# Reshaping a nanobody against holo-[acyl-carrier-protein] synthase

The starting design was a 113-residue nanobody set against a largely helical surface of bacterial holo-[acyl-carrier-protein] synthase. Every structure and binding effect described here was inferred by computation, and none was observed in an experiment.

Target sequence: MIEGIGIDLVSIRKIKKALCSHGERFYSRVFSEKERNVIEKIKCRNELKAMQKAAGYFAVKEAFLKSIGAGIFSLPLNKIATSNEESGQPLINIDEDTAYVINQKFKKALFSIKVSITHENDFACAIVVIQSLNKK

Starting nanobody: EVQLVESGGGVVQPGGSLRLSCVASRIGGGLFPMAWYRQTPGNQRDWLATILSSGFAGYADSVKGRFTVSRDNAKNTVYLQMNSLRPEDTALYYCRDIIFGYWGQGTLVTVSS

Predicted complex (target, then binder):
Amino acid sequence: MIEGIGIDLVSIRKIKKALCSHGERFYSRVFSEKERNVIEKIKCRNELKAMQKAAGYFAVKEAFLKSIGAGIFSLPLNKIATSNEESGQPLINIDEDTAYVINQKFKKALFSIKVSITHENDFACAIVVIQSLNKK
Amino acid sequence: EVQLVESGGGVVQPGGSLRLSCVASRIGGGLFPMAWYRQTPGNQRDWLATILSSGFAGYADSVKGRFTVSRDNAKNTVYLQMNSLRPEDTALYYCRDIIFGYWGQGTLVTVSS
């Protein structure tokens, strides 16, 4: 059963400006260590692609917060992390505190989080779907 | 360095309405998730509402249905519309930048007859 869905659209230029203006303050407070490692690896070869990746990660975080609804917006953004499966498909990693919030919100013990990310022009877009694993 | 300035506080009768504003400057890259808090003397600051960059908002149960947060990204401004005010809503109201943790100076709201 789909318990929640969120979509978010993020300006790549806004993310680039935030990184340029605030540096480590923005970087470490928004992105997980794993996400930062990916961004840095890409940045060595292509700064535009690195900014697209960063904007995509940010879009996932806001889409996730939308998908779980009001009352939980105090969650640290760097604890809502995007990674990839071997297939290249993106997935969200969350900590136990965030998982607890989802369980309390939806009254479900088991859930899956699906994510898709795309880019066009100056925008990154992410959709997040919260799905219960129970038939009911 | 981010600077936040709240305004719109004042004295209002019970049942009245008030609209607070929070203007952000020096934010580089535009406005990000923002929150409203309030504080009564001798107490910690209480979270009231958070608004995402997109305008999607969440509220504490104590104010849900009475308070509405909104934003104007072009003006780097966040608003708190407070309706059906009660004497217990009397407090110093703060906006906060969620990412950087900066606070404004606060604006005082007094609800009294």
């Amino acid at each position: 059963m789909i318990e929640g869905i969120g979509i978010d659209l993020v300006s790549i230029r806004k993310i680039k400006k935030a990184l340029c203006s605030h540096g480590e303050r923005f970087y470490s407070r928004v992105f997980s260590e794993k996400e930062r490692n990916v961004i840095e690896k890409i940045k060595c070869r292509n700064e535009l692609k690195a900014m697209q990746k960063a904007a995509g990660y940010f879009a996932v975080k806001e889409a996730f917060l939308k998908s779980i609804g009001a009352g939980i917006f105090s969650l640290p953004l760097n604890k809502i992390a995007t990674s990839n499966e071997e297939s290249g498909q993106p997935l969200i990693n969350i900590d136990e505190d965030t998982a607890y919030v989802i369980n309390q919100k939806f009254k479900k013990a088991l859930f899956s989080i699906k994510v898709s990310i795309t880019h066009e022009n100056d925008f990154a877009c992410a959709i997040v779907v919260i799905q219960s694993l129970n038939k009911k | 360095e981010v600077q936040l300035v709240e305004s719109g506080g004042g004295v209002v009768q019970p049942g009245g309405s008030l609209r607070l504003s929070c203007v952000a400057s020096r934010i580089g890259g535009g406005l990000f998730p923002m929150a409203w808090y309030r504080q009564t003397p001798g107490n910690q600051r209480d979270w009231l509402a958070t608004i995402l960059s997109s305008g999607f908002a969440g509220y504490a149960d104590s104010v849900k249905g009475r308070f509405t947060v909104s934003r104007d990204n072009a003006k780097n401004t966040v608003y708190l519309q407070m309706n059906s005010l009660r004497p217990e809503d009397t407090a110093l109201y703060y906006c906060r930048d969620i990412i950087f943790g900066y606070w404004g100076q606060g604006t005082l709201v007094t609800v009294s007859s």

Residues are numbered sequentially along each chain, without an antibody numbering scheme. In CDR1, the binder's F32 lay against target I15, A18, F26 and F58, and the backbone of I27 hydrogen-bonded to target H22. In CDR2, S53 and S54 hydrogen-bonded to target E62 and K66 respectively, while T50, L52 and F56 covered target L65, K66, G69 and F73. Framework W47 rested on target G71. From CDR3, I99 and F100 met the helical stretch around target F26, and Y102 hydrogen-bonded to target R25.

## Round 1: L52→N

L52→N seemed, in the prediction, to diminish affinity. The leucine had rested against target L65 and K66, and with asparagine the binder could not be placed reliably. A shorter, polar side chain probably made a poor partner for a leucine and the hydrocarbon stem of a lysine. The substitution was dropped.

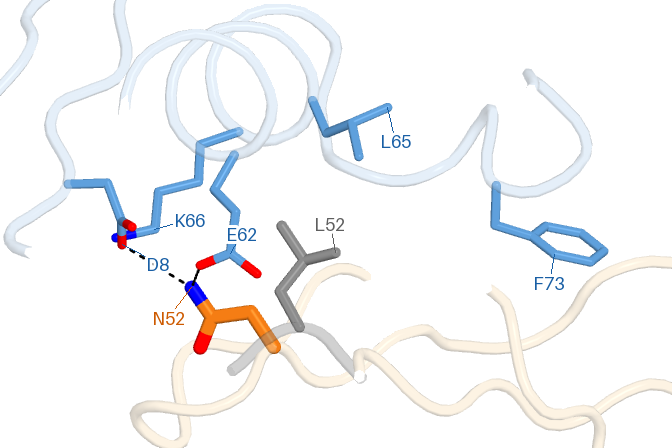
L52→N near target E62, L65 and K66, with the old side chain gray, the new one orange and target residues blue. These views use one predicted model apiece and draw its polar contacts as dashes; only those that persist from model to model count as bonds in the text.

## Round 2: S53→M and I99→L

With S53→M and I99→L, the binder was predicted to bind much less readily, and neither was kept. S53 had hydrogen-bonded to target E62 through both backbone and side chain. I99 had nestled among target F26, V30 and L77, its backbone bonded to R29. Methionine lacks the hydroxyl and leucine branches differently, but with no dependable pose, either could have been responsible.

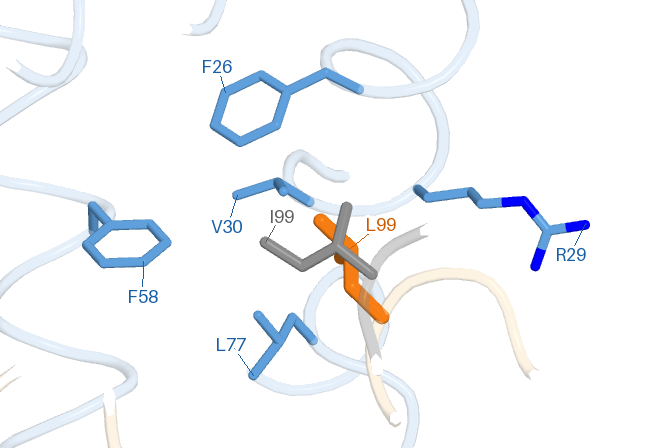
I99→L among target F26, R29, V30, F58 and L77.

## Round 3: I27→D and G29→D

Judged against the best design so far, I27→D and G29→D conferred essentially no change in predicted binding. Position 27 lost its backbone bond to target H22, while D29 formed a hydrogen bond to that histidine. The binder's R26 also settled against target H22, and L31 against target I15 and F58. Gains and losses may have cancelled, and the pair was not retained.

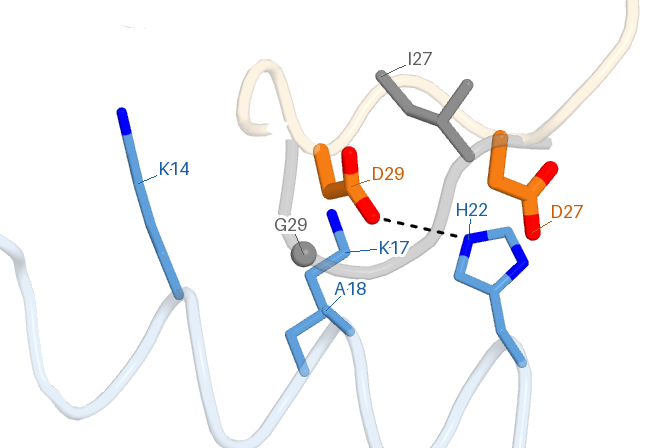
I27→D and G29→D beside target K14, K17, A18 and H22.

## Round 4: I99→Q

The binder bearing I99→Q was predicted to engage the target far less tightly than the best design so far. No trustworthy pose remained. Glutamine presumably could not satisfy its amide among target F26, V30 and L77, where isoleucine had buried a purely nonpolar surface. I99 stayed.

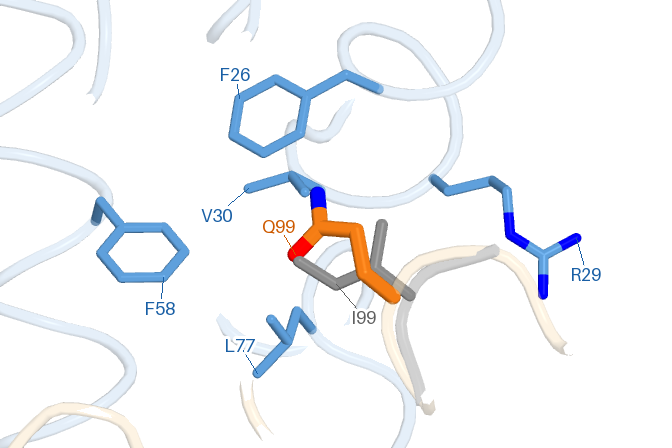
I99→Q laid onto the earlier design's pose, near target F26, V30 and L77.

## Round 5: G29→R and P33→K

Swapped into the best design so far, G29→R and P33→K severely impaired predicted binding and were discarded. G29 had only grazed target K14, K17 and A18, and P33 target F58 and E62. The variant's placement was uncertain. Arginine near two lysines, or lysine beside a largely nonpolar patch, could each have been costly.

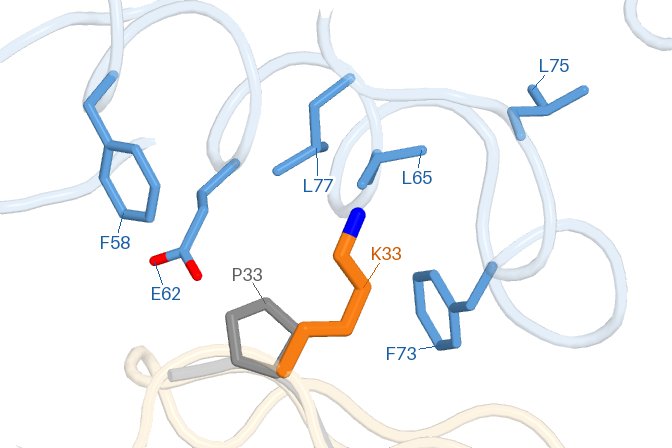
P33→K laid onto the earlier design's pose, near target F58, E62, L65 and L77.

## Round 6: G29→S and F100→V

G29→S and F100→V seemed to diminish computed affinity sharply, leaving no convincing pose. F100 had spread across target H22, R25 and F26, a surface that valine may be too short to reach. Serine could also have restricted the glycine-rich CDR1, so the cause remained open. Both were dropped.

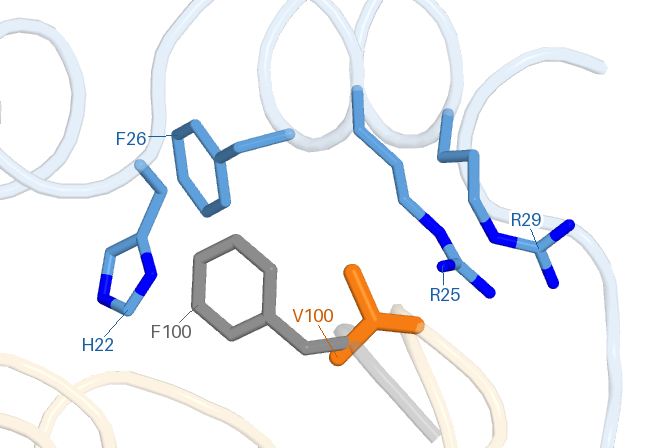
F100→V beside target H22, R25, F26 and R29.

## Round 7: G30→P and S54→P

Carrying G30→P and S54→P, the binder was expected to bind far less readily, and both were rejected. G30 had scarcely reached target K14, whereas S54 had hydrogen-bonded to target K66. Proline removes that hydroxyl and constrains the backbone, so either loop might have suffered; no reliable pose showed which.

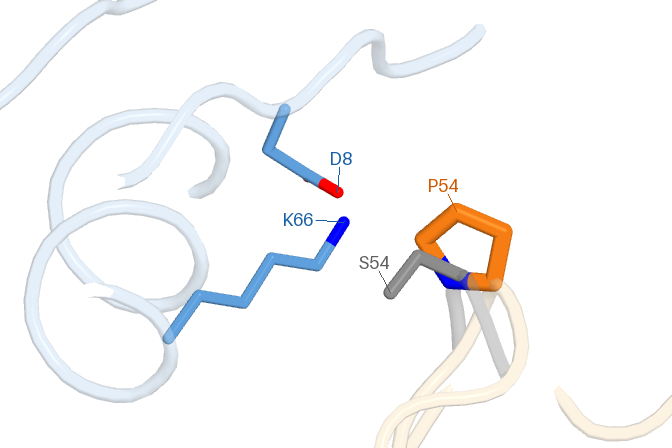
S54→P near target D8 and K66.

## Round 8: I27→Q

Compared with the best design so far, I27→Q conferred weaker predicted binding and was not kept. The variant could not be positioned with confidence. Isoleucine had bonded to target H22 through its backbone, which glutamine shares, and aspartate had been tolerated here alongside G29→D. The contacts did not explain this loss.

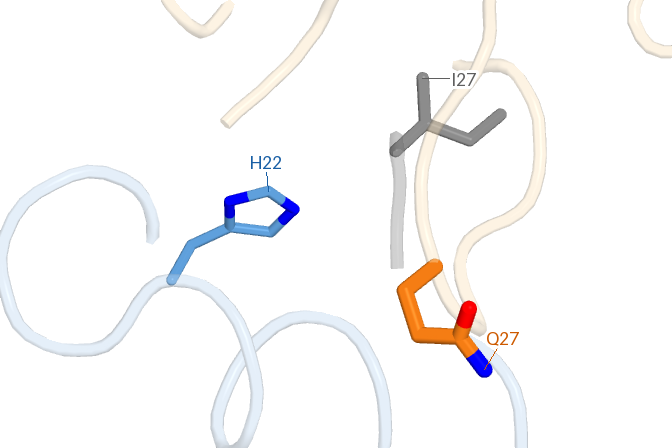
I27→Q laid onto the earlier design's pose, next to target H22.

## Round 9: G30→D and P33→I

The binder bearing G30→D and P33→I was predicted to engage the target more tightly than the best design so far. D30 lay against target K14, which glycine had only brushed. I33 reached target L77, while the binder's I99 lost its contact there. An acid beside a lysine and an aliphatic group beside a leucine are both plausible matches, though their contributions were not separated. Both were carried forward.

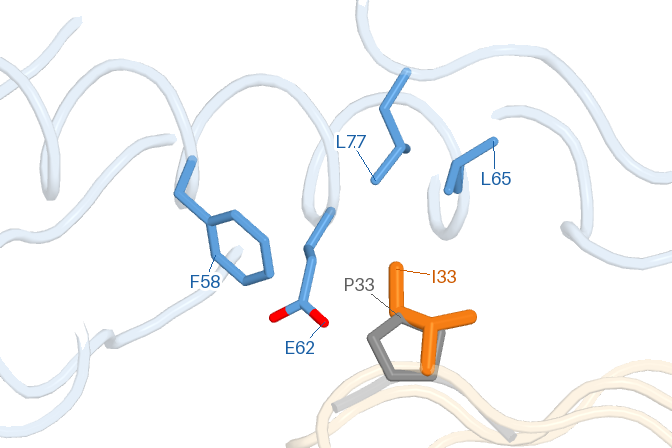
P33→I among target F58, E62, L65 and L77.

## Round 10: D30→W and G58→S

Introduced together, D30→W and G58→S impaired modelled binding. Tryptophan still lay against target K14, but brought bulk and no complementary charge. The binder's S58 only skimmed target G69, A70 and G71, much as glycine had skimmed A70. Neither added a substantial contact, and both were set aside.

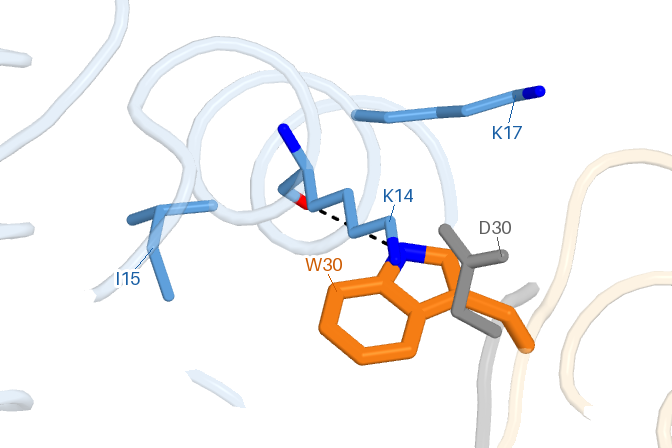
D30→W beside target K14, I15 and K17.

## Round 11: S53→T and G101→D

S53→T and G101→D seemed to enhance predicted affinity, and both were carried forward. Threonine preserved both hydrogen bonds to target E62 while adding a methyl group. D101, like glycine, made little contact with target R29, although its charge may have suited this arginine-bearing region. The binder's I99 regained target L77, and the gain came despite the binder's R71 approaching the like-charged target K14. Neither substitution could be credited alone.

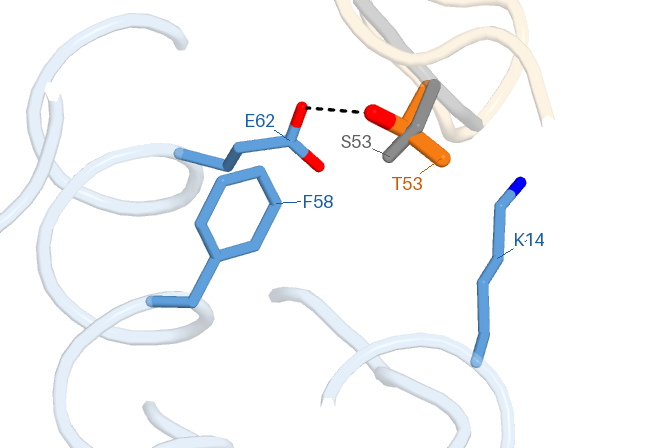
S53→T near target K14, F58 and E62.

## Round 12: F100→L

With F100→L, the binder was predicted to bind more readily, and this became the best design so far. Leucine retained phenylalanine's contacts with target H22, R25 and F26, including a backbone bond to R25. The backbone of D101 now bonded to target R25 too, and the binder's R71 no longer crowded target K14. In exchange, D30 lost a salt bridge to target K17, and L31 a backbone bond to target K14. The smaller side chain may have let CDR3 settle differently in this design.

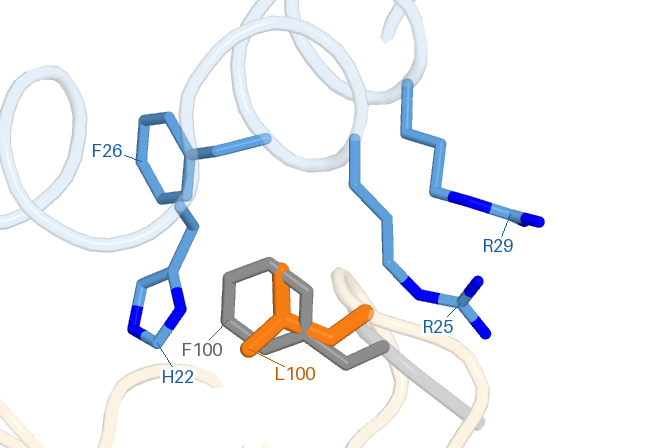
F100→L against target H22, R25, F26 and R29.

## Round 13: G58→S

Judged against the best design so far, G58→S conferred no appreciable change in computed binding and was not adopted. Serine hydrogen-bonded to the backbone of target A70 and pressed against G71, which glycine had hardly met. The binder's D30 also recovered its salt bridge to target K17. These bonds may have merely replaced bonds to water. The result suggested that D30→W had caused the loss in round 10, though the surrounding design had since changed.

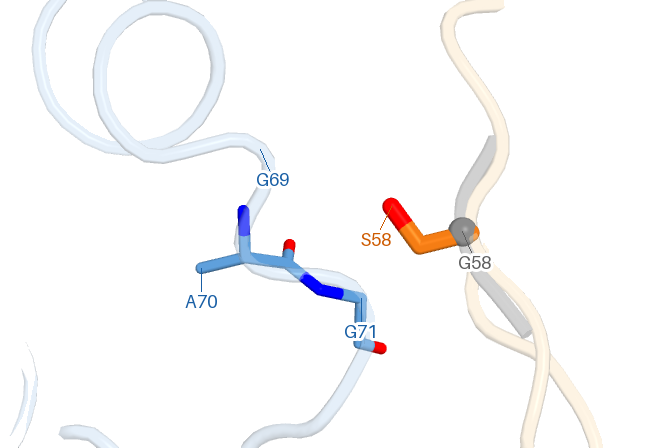
G58→S beside target G69, A70 and G71.

## Round 14: D30→Y and G58→H

The binder bearing D30→Y and G58→H was expected to engage the target less tightly than the best design so far. Tyrosine covered target K17 as well as K14, and histidine lay on target G69 and A70. The binder's I33 and W47 gained contacts with target E62 and F73 respectively, so lost packing did not explain the result. As in round 10, an aromatic at position 30 may have fitted poorly, but histidine could have contributed. Both were dropped.

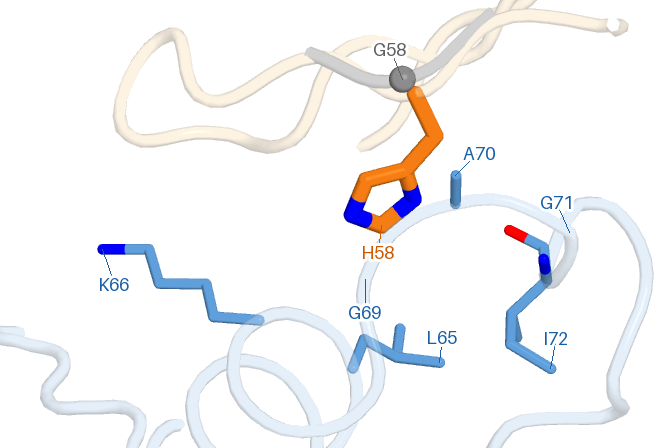
G58→H near target K66, G69, A70 and G71.

## Round 15: I99→V and D101→P

Swapped into the best design so far, I99→V and D101→P greatly impaired predicted binding. Valine, one carbon shorter, held target F26 and V30 but no longer reached F58 or L77. Proline, which has no backbone NH, lay against target R29 and lost the bond to R25. The binder's L100 also lost its hold on target R25, and F32 on target I15. A restored salt bridge from D30 to target K17 evidently did not compensate, and neither substitution was kept.

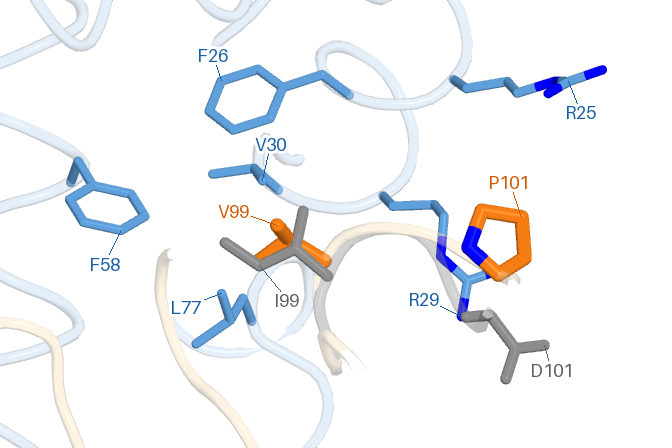
I99→V and D101→P among target R25, F26, R29, V30, F58 and L77.

## Round 16: D101→Y

D101→Y seemed to diminish modelled affinity, so aspartate stayed. Tyrosine leaned on target R29, and the backbone of the binder's L100 gained a bond to that arginine. However, position 101 gave up its backbone bond to target R25, as it had with proline. That loss, or the removal of negative charge near two arginines, probably outweighed the new packing.

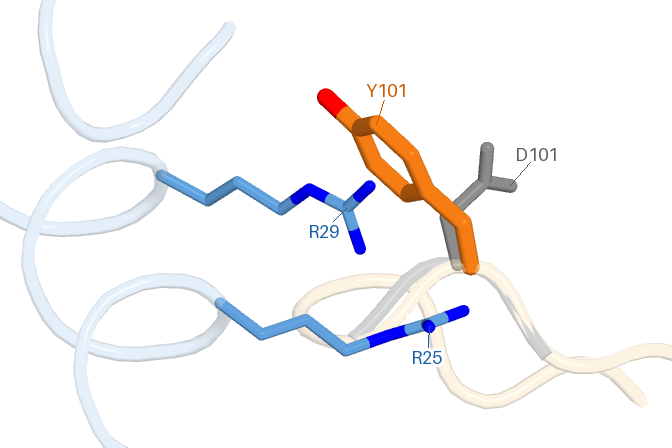
D101→Y beside target R25 and R29.

## Round 17: D30→G and L100→F

With D30→G and L100→F, both returns to starting residues, the binder was predicted to bind about as before. Phenylalanine covered target H22, R25 and F26, but the backbone bonds from positions 100 and 101 to R25 disappeared. Glycine scarcely met target K14, yet the backbones of G29 and L31 now bonded to it, and W47 reached target F73. These gains may have offset the loss of leucine's earlier advantage. D30 and L100 were retained, although neither appeared indispensable.

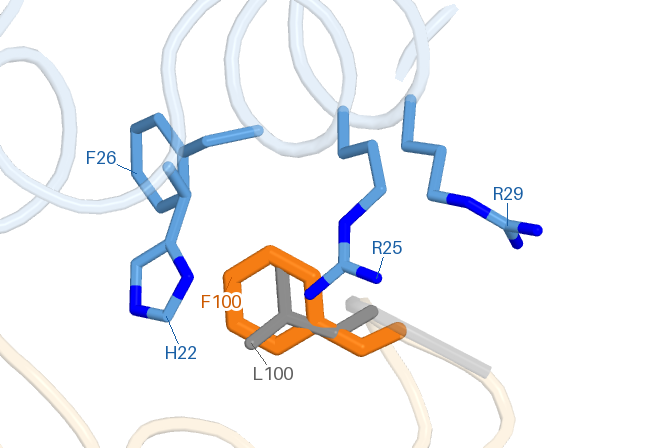
L100→F against target H22, R25, F26 and R29.

## The final design

The best design overall came from round 12 and carried G30→D, P33→I, S53→T, F100→L and G101→D. It was predicted to bind far better than the start, with a confidently modelled interface.

Final nanobody: EVQLVESGGGVVQPGGSLRLSCVASRIGGDLFIMAWYRQTPGNQRDWLATILTSGFAGYADSVKGRFTVSRDNAKNTVYLQMNSLRPEDTALYYCRDIILDYWGQGTLVTVSS

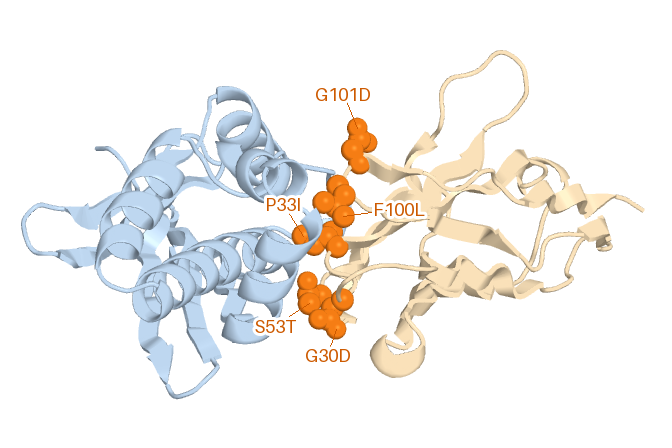
The final complex, with the target pale blue, the binder pale orange and side chains that differ from the start as orange spheres.

## What this target wants from a binder

The predictions favored a well-fitted nonpolar center. Isoleucine at binder position 99 spanned target F26, V30, F58 and L77, and every variant replacing it fared far worse, although only glutamine was tested alone. Beside it, I33 met target L77, and F32, never varied, covered target K14, I15, A18, F26 and F58. Position 100 suited leucine, or phenylalanine in some contexts, against target H22, R25 and F26.

Around that center, the predictions favored leucine at binder position 52 against target L65 and K66, and small hydroxyl side chains at 53 and 54 for target E62 and K66. Target R25 anchored CDR3 through hydrogen bonds with binder residues 100 to 102, with aspartate preferred to tyrosine at 101. Binder position 30 accepted aspartate or glycine near target K14, and 58 accepted glycine or serine.

The clearest things to avoid were polar amides at binder positions 52 and 99, and glutamine at 27. With less certainty, because they came in pairs, the predictions also disfavored new prolines in the loops, valine at 99 or 100, aromatics at 30 and positive charges at 29 or 33. Extra contacts at the rim did not by themselves improve predicted binding.